Substitutions in an Antibody Fv Modelled Against a Bacterial Antidote Protein

The starting design was an antibody Fv set against the addiction module antidote protein of Candidatus Erwinia dacicola, mainly along a helix near the target's N-terminus. All structures and outcomes described here were computed, and none was measured.

Target: MTNKFNNQQEIVEYLNLQAESGYHRVLIAAIRTVVRDKGVDPVAREACMTIDEVGSTLSGKTEPSFSAILKITKALRLKLHFTIA

Starting design: VH: QVQLVQSGAEVKKPGSSVKVSCKASGGSFSNLAISWVRQAPGQGLEWMGWIIAKYRKTNYAQKFQGRVIITADESSNTAYMELNSLKSEDTAVYYCAKLFFYQYENSGEITFGALDIWGQGTMVTVSS VL: DIVLTQTPLSLPVSLGDQASISCRSSQSLVDSNGSNYLHWYLQKPGQSPKLLIYKASLQYSGVPDRFSGSGSGTDFTLKISRVEAEDLGVYFCSQTFQKGTITFGAGTKLELK

Residues are numbered sequentially along each chain; those marked VH or VL are the antibody's, and all others are the target's. From CDR-H3, VH Phe100, Tyr102 and Tyr104 lay along the helix between Gln9 and Glu20. Glu13 received hydrogen bonds from VH Tyr104, VH Thr111 and VL Tyr54, and formed a salt bridge with VL Lys55. Glu20 paired with VH Lys98 but also lay near the like-charged VH Asp116. CDR-L1 met the loop preceding the helix, while CDR-L2 stretched from Asn3 to Val26. This design was the first template, the best sequence so far against which each mutant was judged.

The first mutant combined VL S35D with VL L58V, and predicted binding was much weaker. VL Ser35 had hydrogen-bonded to Asn7 and Glu10, and VL Leu58 had rested against Asn3, Phe5, Glu10 and Tyr14. The mutant could not be placed reliably. Aspartate may have repelled Glu10, or the shorter valine may have left a gap.

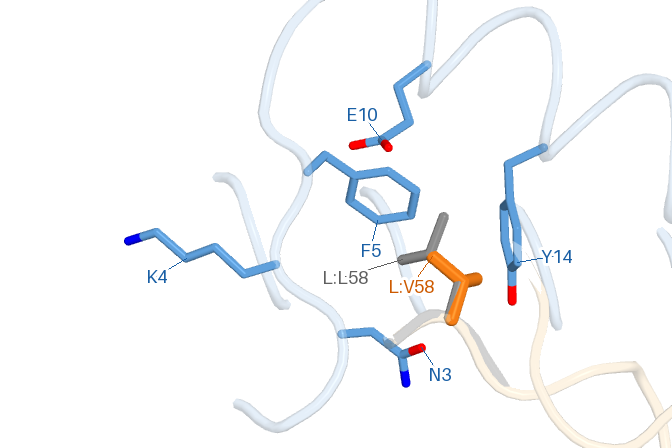
VL L58V near Phe5, Glu10 and Tyr14, overlaid on the template's pose, with the old side chain gray, the new one orange and target residues blue. Here and below, any dashes link polar atoms that lie close in one sampled model; the text counts only contacts that most of the models share.

Pairing VL G34L with VL S57D also weakened predicted binding greatly, leaving no dependable pose. The backbone of VL Gly34 had bonded to Asn6, whereas VL Ser57 had only grazed the N-terminal segment. Glycine permits backbone angles unfavorable for leucine, which offers a possible explanation, although the substitutions were not separated.

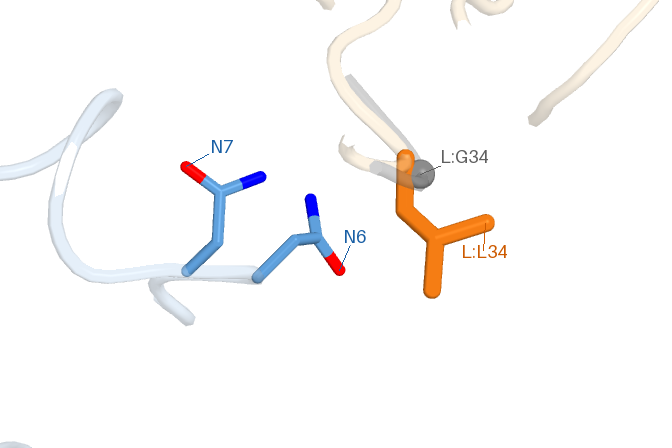
VL G34L beside Asn6 and Asn7, overlaid on the template's pose.

With VH D116Q and VL Y54H, predicted binding was far weaker, and the complex again became uncertain. Glutamine removed the negative charge near Glu20, but histidine replaced a framework tyrosine that had bonded to Glu13 and covered Tyr14 and Leu17. The smaller ring may have been unable to do both jobs.

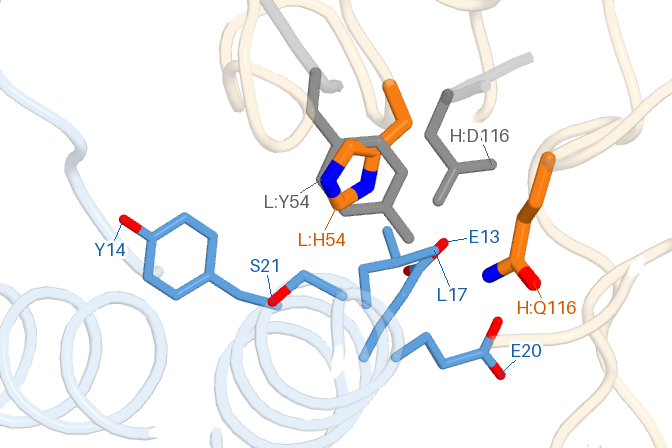
VL Y54H and VH D116Q with Glu13, Tyr14, Leu17 and Glu20.

The substitution VL Y60L, in CDR-L2, gave stronger predicted binding. The tyrosine had touched Leu17, and the leucine reached Gln18 as well, suggesting that a branched aliphatic group fitted this stretch of helix better. VL Ser61 gained a side-chain hydrogen bond to Gln18, although VH Tyr104 and Thr111 lost theirs to Glu13. This mutant became the template.

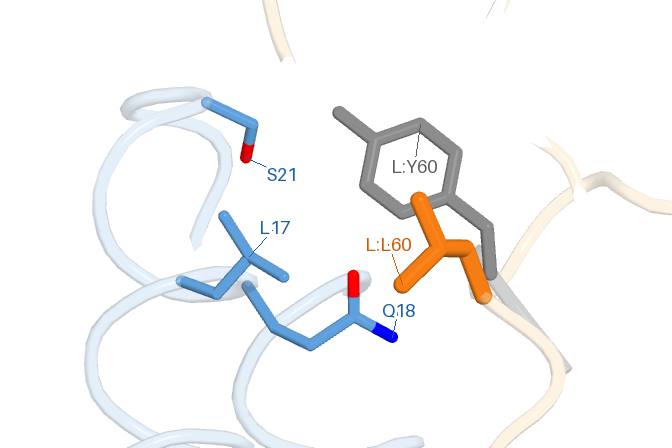
VL Y60L beside Leu17, Gln18 and Ser21.

Predicted binding strengthened again with VH D116T and VL K55R. Threonine kept the contact with Leu17 and offered Glu20 a hydrogen bond in place of a like charge. Arginine preserved the salt bridge to Glu13, and the bonds from VH Tyr104 and Thr111 returned. Relief of repulsion was a plausible cause, but credit could not be divided, and both substitutions were carried forward.

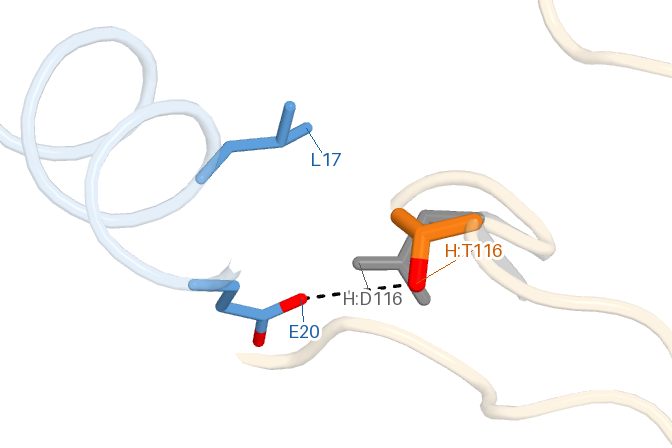
VH D116T beside Leu17 and Glu20.

A mutant bearing VH N31W and VL L58Y was predicted to bind much more weakly, and its position on the target was unresolved. VH Asn31 had bonded to the backbone of Ile84, and VL Leu58 had sat against Phe5 and Tyr14. Either bulky replacement could have disturbed the fit.

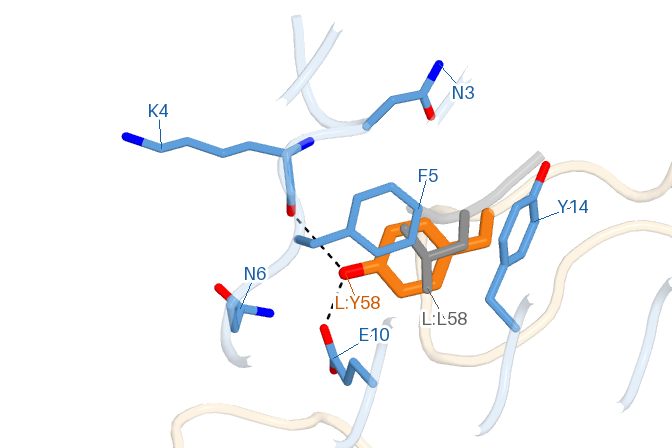
VL L58Y, from the double mutant, among Asn3, Phe5, Glu10 and Tyr14.

Made alone, VL L58Y still left predicted binding far weaker. The tyrosine retained the contacts with Phe5 and Tyr14, reached Asn3 and hydrogen-bonded to Glu10. However, VL Tyr54 lost its packing against Glu13, and VL Gln59 and Ser61 lost bonds to Tyr14 and Gln18. The larger ring probably displaced its neighbors, so new contacts at one position did not mean a better interface.

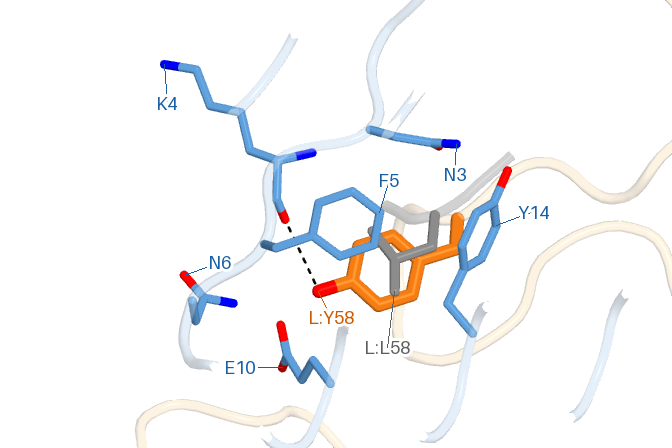
VL L58Y as a single substitution among Asn3, Phe5, Glu10 and Tyr14.

VL S61H, also in CDR-L2, made predicted binding stronger. Serine's hydrogen bond to Gln18 gave way to contact between the histidine ring and Val26. Covering this nonpolar side chain was apparently worth more than the polar bond, and the mutant became the template.

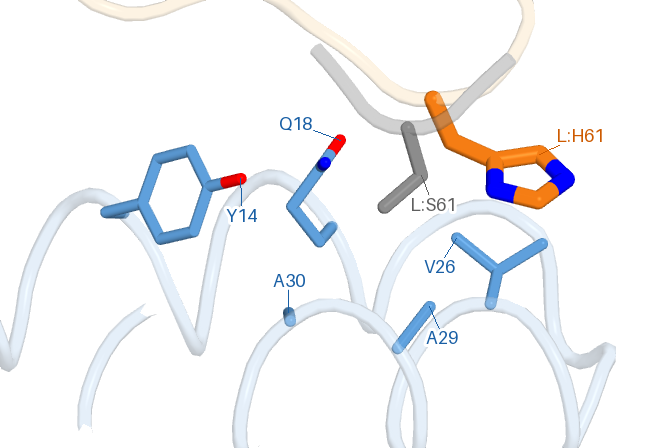
VL S61H near Gln18, Val26 and Ala29.

Predicted binding was essentially unchanged by VH F100Y. Phenylalanine had spanned Glu13, Asn16, Leu17 and Glu20, whereas tyrosine touched only Glu13 and Leu17. The added hydroxyl found no bonding partner on the target, and the template was retained.

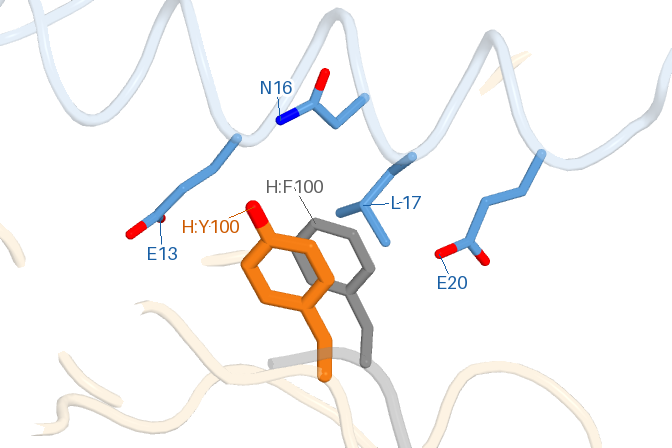
VH F100Y facing Glu13, Asn16, Leu17 and Glu20.

Together, VH S28G and VL Q59V produced stronger predicted binding. VH position 28, in CDR-H1, only brushed Ala85 before and after. VL Val59 kept the backbone bonds to Asn3 and Tyr14 and added a nonpolar contact with Met1, while VH Lys98 settled against Glu20. VH Tyr104 and VL Asn33 lost bonds to Glu13 and Gln9, respectively. The valine seemed the likelier contributor, but it was not tested alone, and both substitutions entered the template.

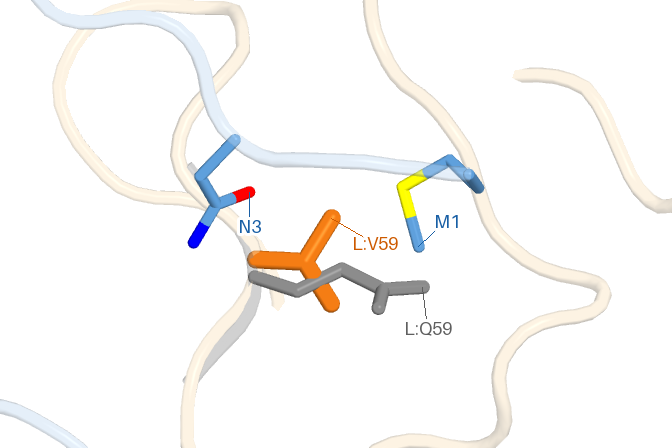
VL Q59V beside Met1 and Asn3.

VH F100T left predicted binding about the same. The small threonine kept none of phenylalanine's contacts in any stable form, and VH Tyr102 shifted from Gln9 and Val12 to Glu13. Either this rearrangement compensated or the ring had contributed less than its contacts implied. The template stayed as it was.

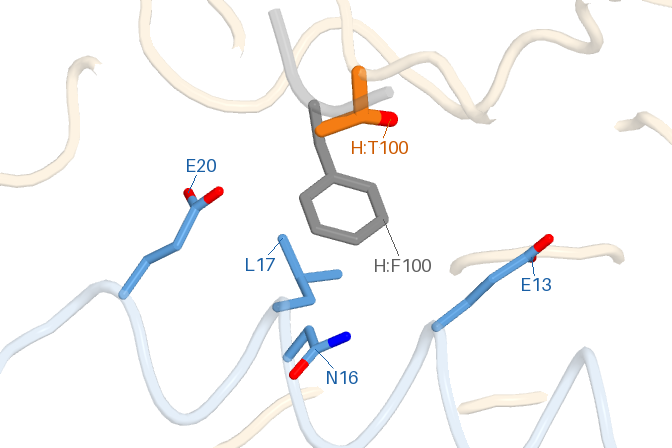
VH F100T opposite Glu13, Asn16, Leu17 and Glu20.

For VH T111M with VL S35L, predicted binding was weaker. VH Met111 touched Glu13 without threonine's hydrogen bond, and VL Leu35 lay against Gln9 and Glu10 without serine's bonds to Asn7 and Glu10. The neighboring VL Gly34 also lost its bond to Asn6. Replacing hydroxyls with nonpolar groups probably suited this acidic surface poorly, though the share of each was unknown.

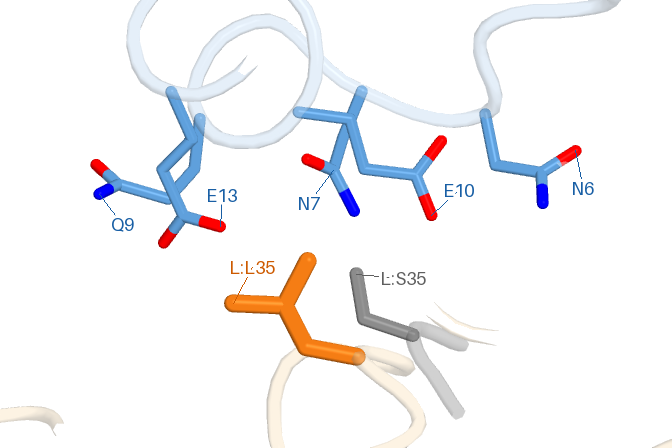
VL S35L near Asn7, Gln9 and Glu10.

The CDR-H1 substitution VH F29W made little difference to predicted binding and was not kept. Both rings merely skimmed Ala85, consistent with a peripheral position. The bond from VH Thr111 to Glu13 disappeared without evident cost.

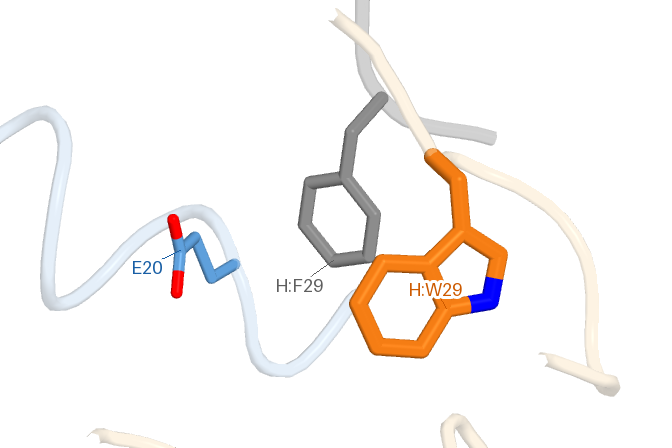
VH F29W shown with Glu20.

Combining VL Y54K and VL V59Y led to much weaker predicted binding, with no trustworthy pose. Lysine could in principle pair with Glu13, but it lacked the ring that had lain against Glu13 and Leu17. The incoming tyrosine might also have crowded the site beside Met1 and Asn3, so the cause remained ambiguous.

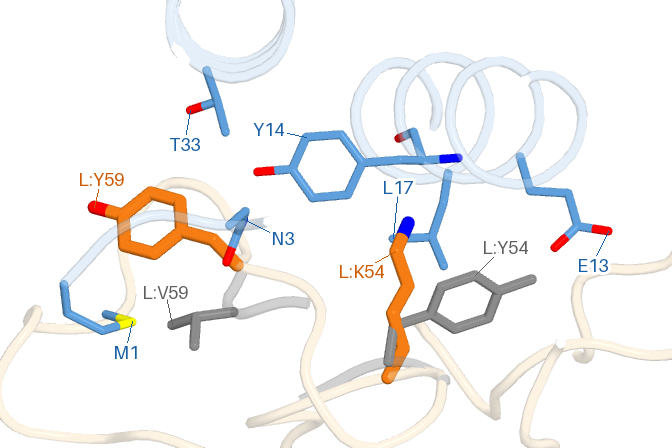
VL Y54K and VL V59Y near Met1, Asn3, Glu13 and Leu17, overlaid on the template's pose.

On its own, VL R55Y made predicted binding far weaker and left the Fv without a well-defined placement. Arginine, like the lysine before it, had formed a salt bridge with Glu13, which a neutral ring could not do. This pointed to a need for positive charge, although tyrosine's shape may also have mattered.

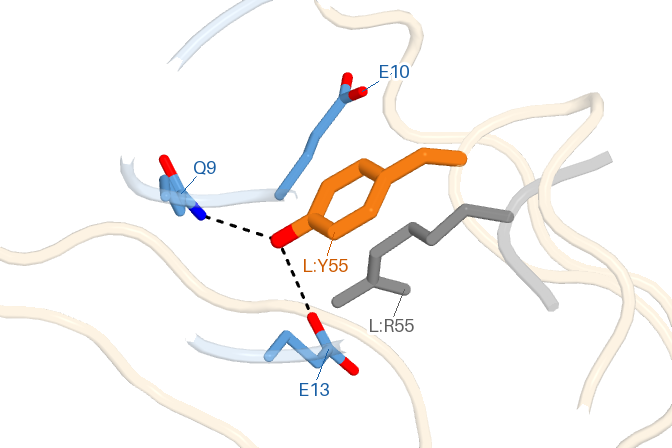
VL R55Y near Gln9, Glu10 and Glu13.

With VH F100P, predicted binding held roughly steady, and the template was kept. Proline had no lasting contact with the helix that phenylalanine had touched, and VH Tyr102 again moved toward Glu13. Even a residue that restricts the backbone was tolerated here.

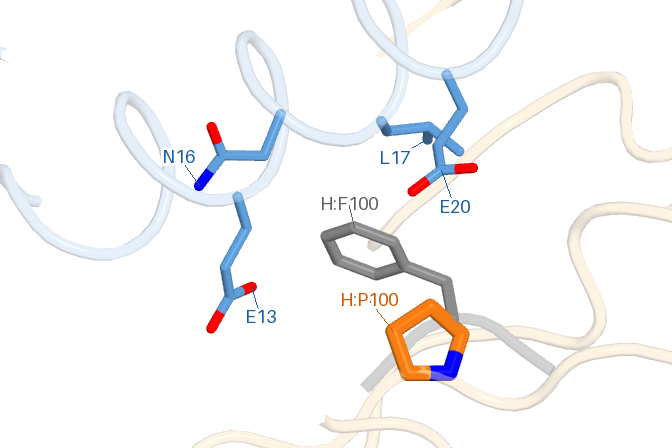
VH F100P opposite Glu13, Asn16, Leu17 and Glu20.

VH F100L together with VH T111V likewise left predicted binding about level, and neither was adopted. Leucine retained only the contact with Leu17, while valine, shaped like threonine but lacking its hydroxyl, no longer engaged Glu13. This suggested that the bond was dispensable, and that the earlier loss with VH T111M and VL S35L arose from methionine's bulk or from the VL substitution.

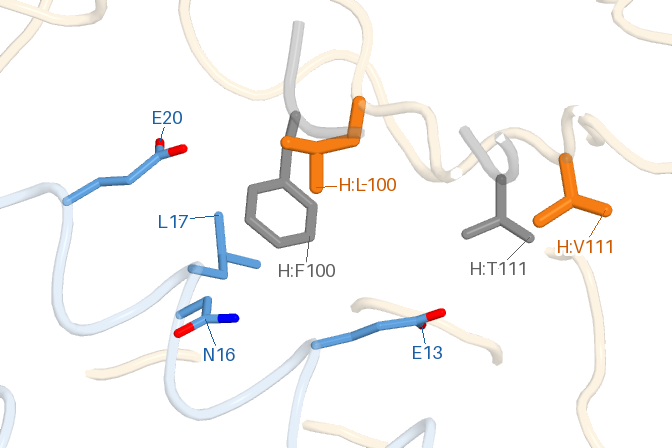
VH F100L and VH T111V with Glu13, Asn16, Leu17 and Glu20.

The best design overall carried VH S28G and D116T with VL K55R, Q59V, Y60L and S61H. Its predicted binding was much stronger than that of the starting design, and its interface was modelled with confidence.

Final design: VH: QVQLVQSGAEVKKPGSSVKVSCKASGGGFSNLAISWVRQAPGQGLEWMGWIIAKYRKTNYAQKFQGRVIITADESSNTAYMELNSLKSEDTAVYYCAKLFFYQYENSGEITFGALTIWGQGTMVTVSS VL: DIVLTQTPLSLPVSLGDQASISCRSSQSLVDSNGSNYLHWYLQKPGQSPKLLIYRASLVLHGVPDRFSGSGSGTDFTLKISRVEAEDLGVYFCSQTFQKGTITFGAGTKLELK

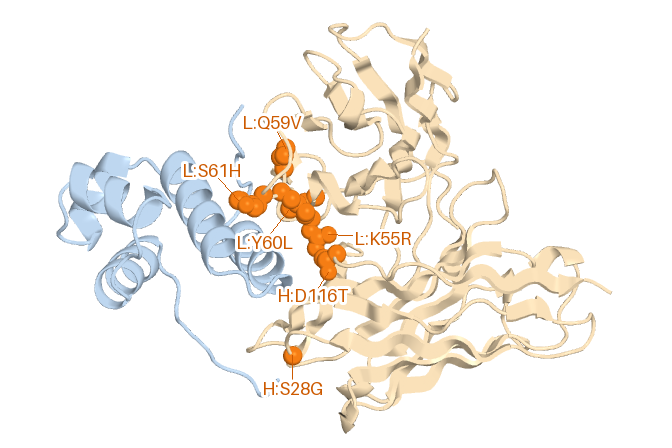
The whole final complex, with the target pale blue, the Fv pale orange and side chains that differ from the starting design as orange spheres.

Overall, the predictions favored a binder that complemented the helix's acidic residues and covered the nonpolar surface beside them. Glu13 was best served by a positive side chain at VL 55, with tyrosine retained at VL 54. Near Glu20, the favored design paired VH Lys98 with a neutral hydrogen-bond donor at VH 116. Along CDR-L2 it placed leucine at VL 58 against Phe5 and Tyr14, valine at VL 59 against Met1, leucine at VL 60 against Leu17 and Gln18, and histidine at VL 61 against Val26. The small VL Gly34 and Ser35 supplied bonds to Asn6, Asn7 and Glu10.

The clearest things to avoid were tyrosines at VL 55 and VL 58. Replacing VL Gly34, Ser35 or Tyr54 also accompanied weaker predicted binding, though only in double mutants. By contrast, VH 100 accepted aromatic, small polar and proline side chains alike, despite phenylalanine's broad contact with the helix.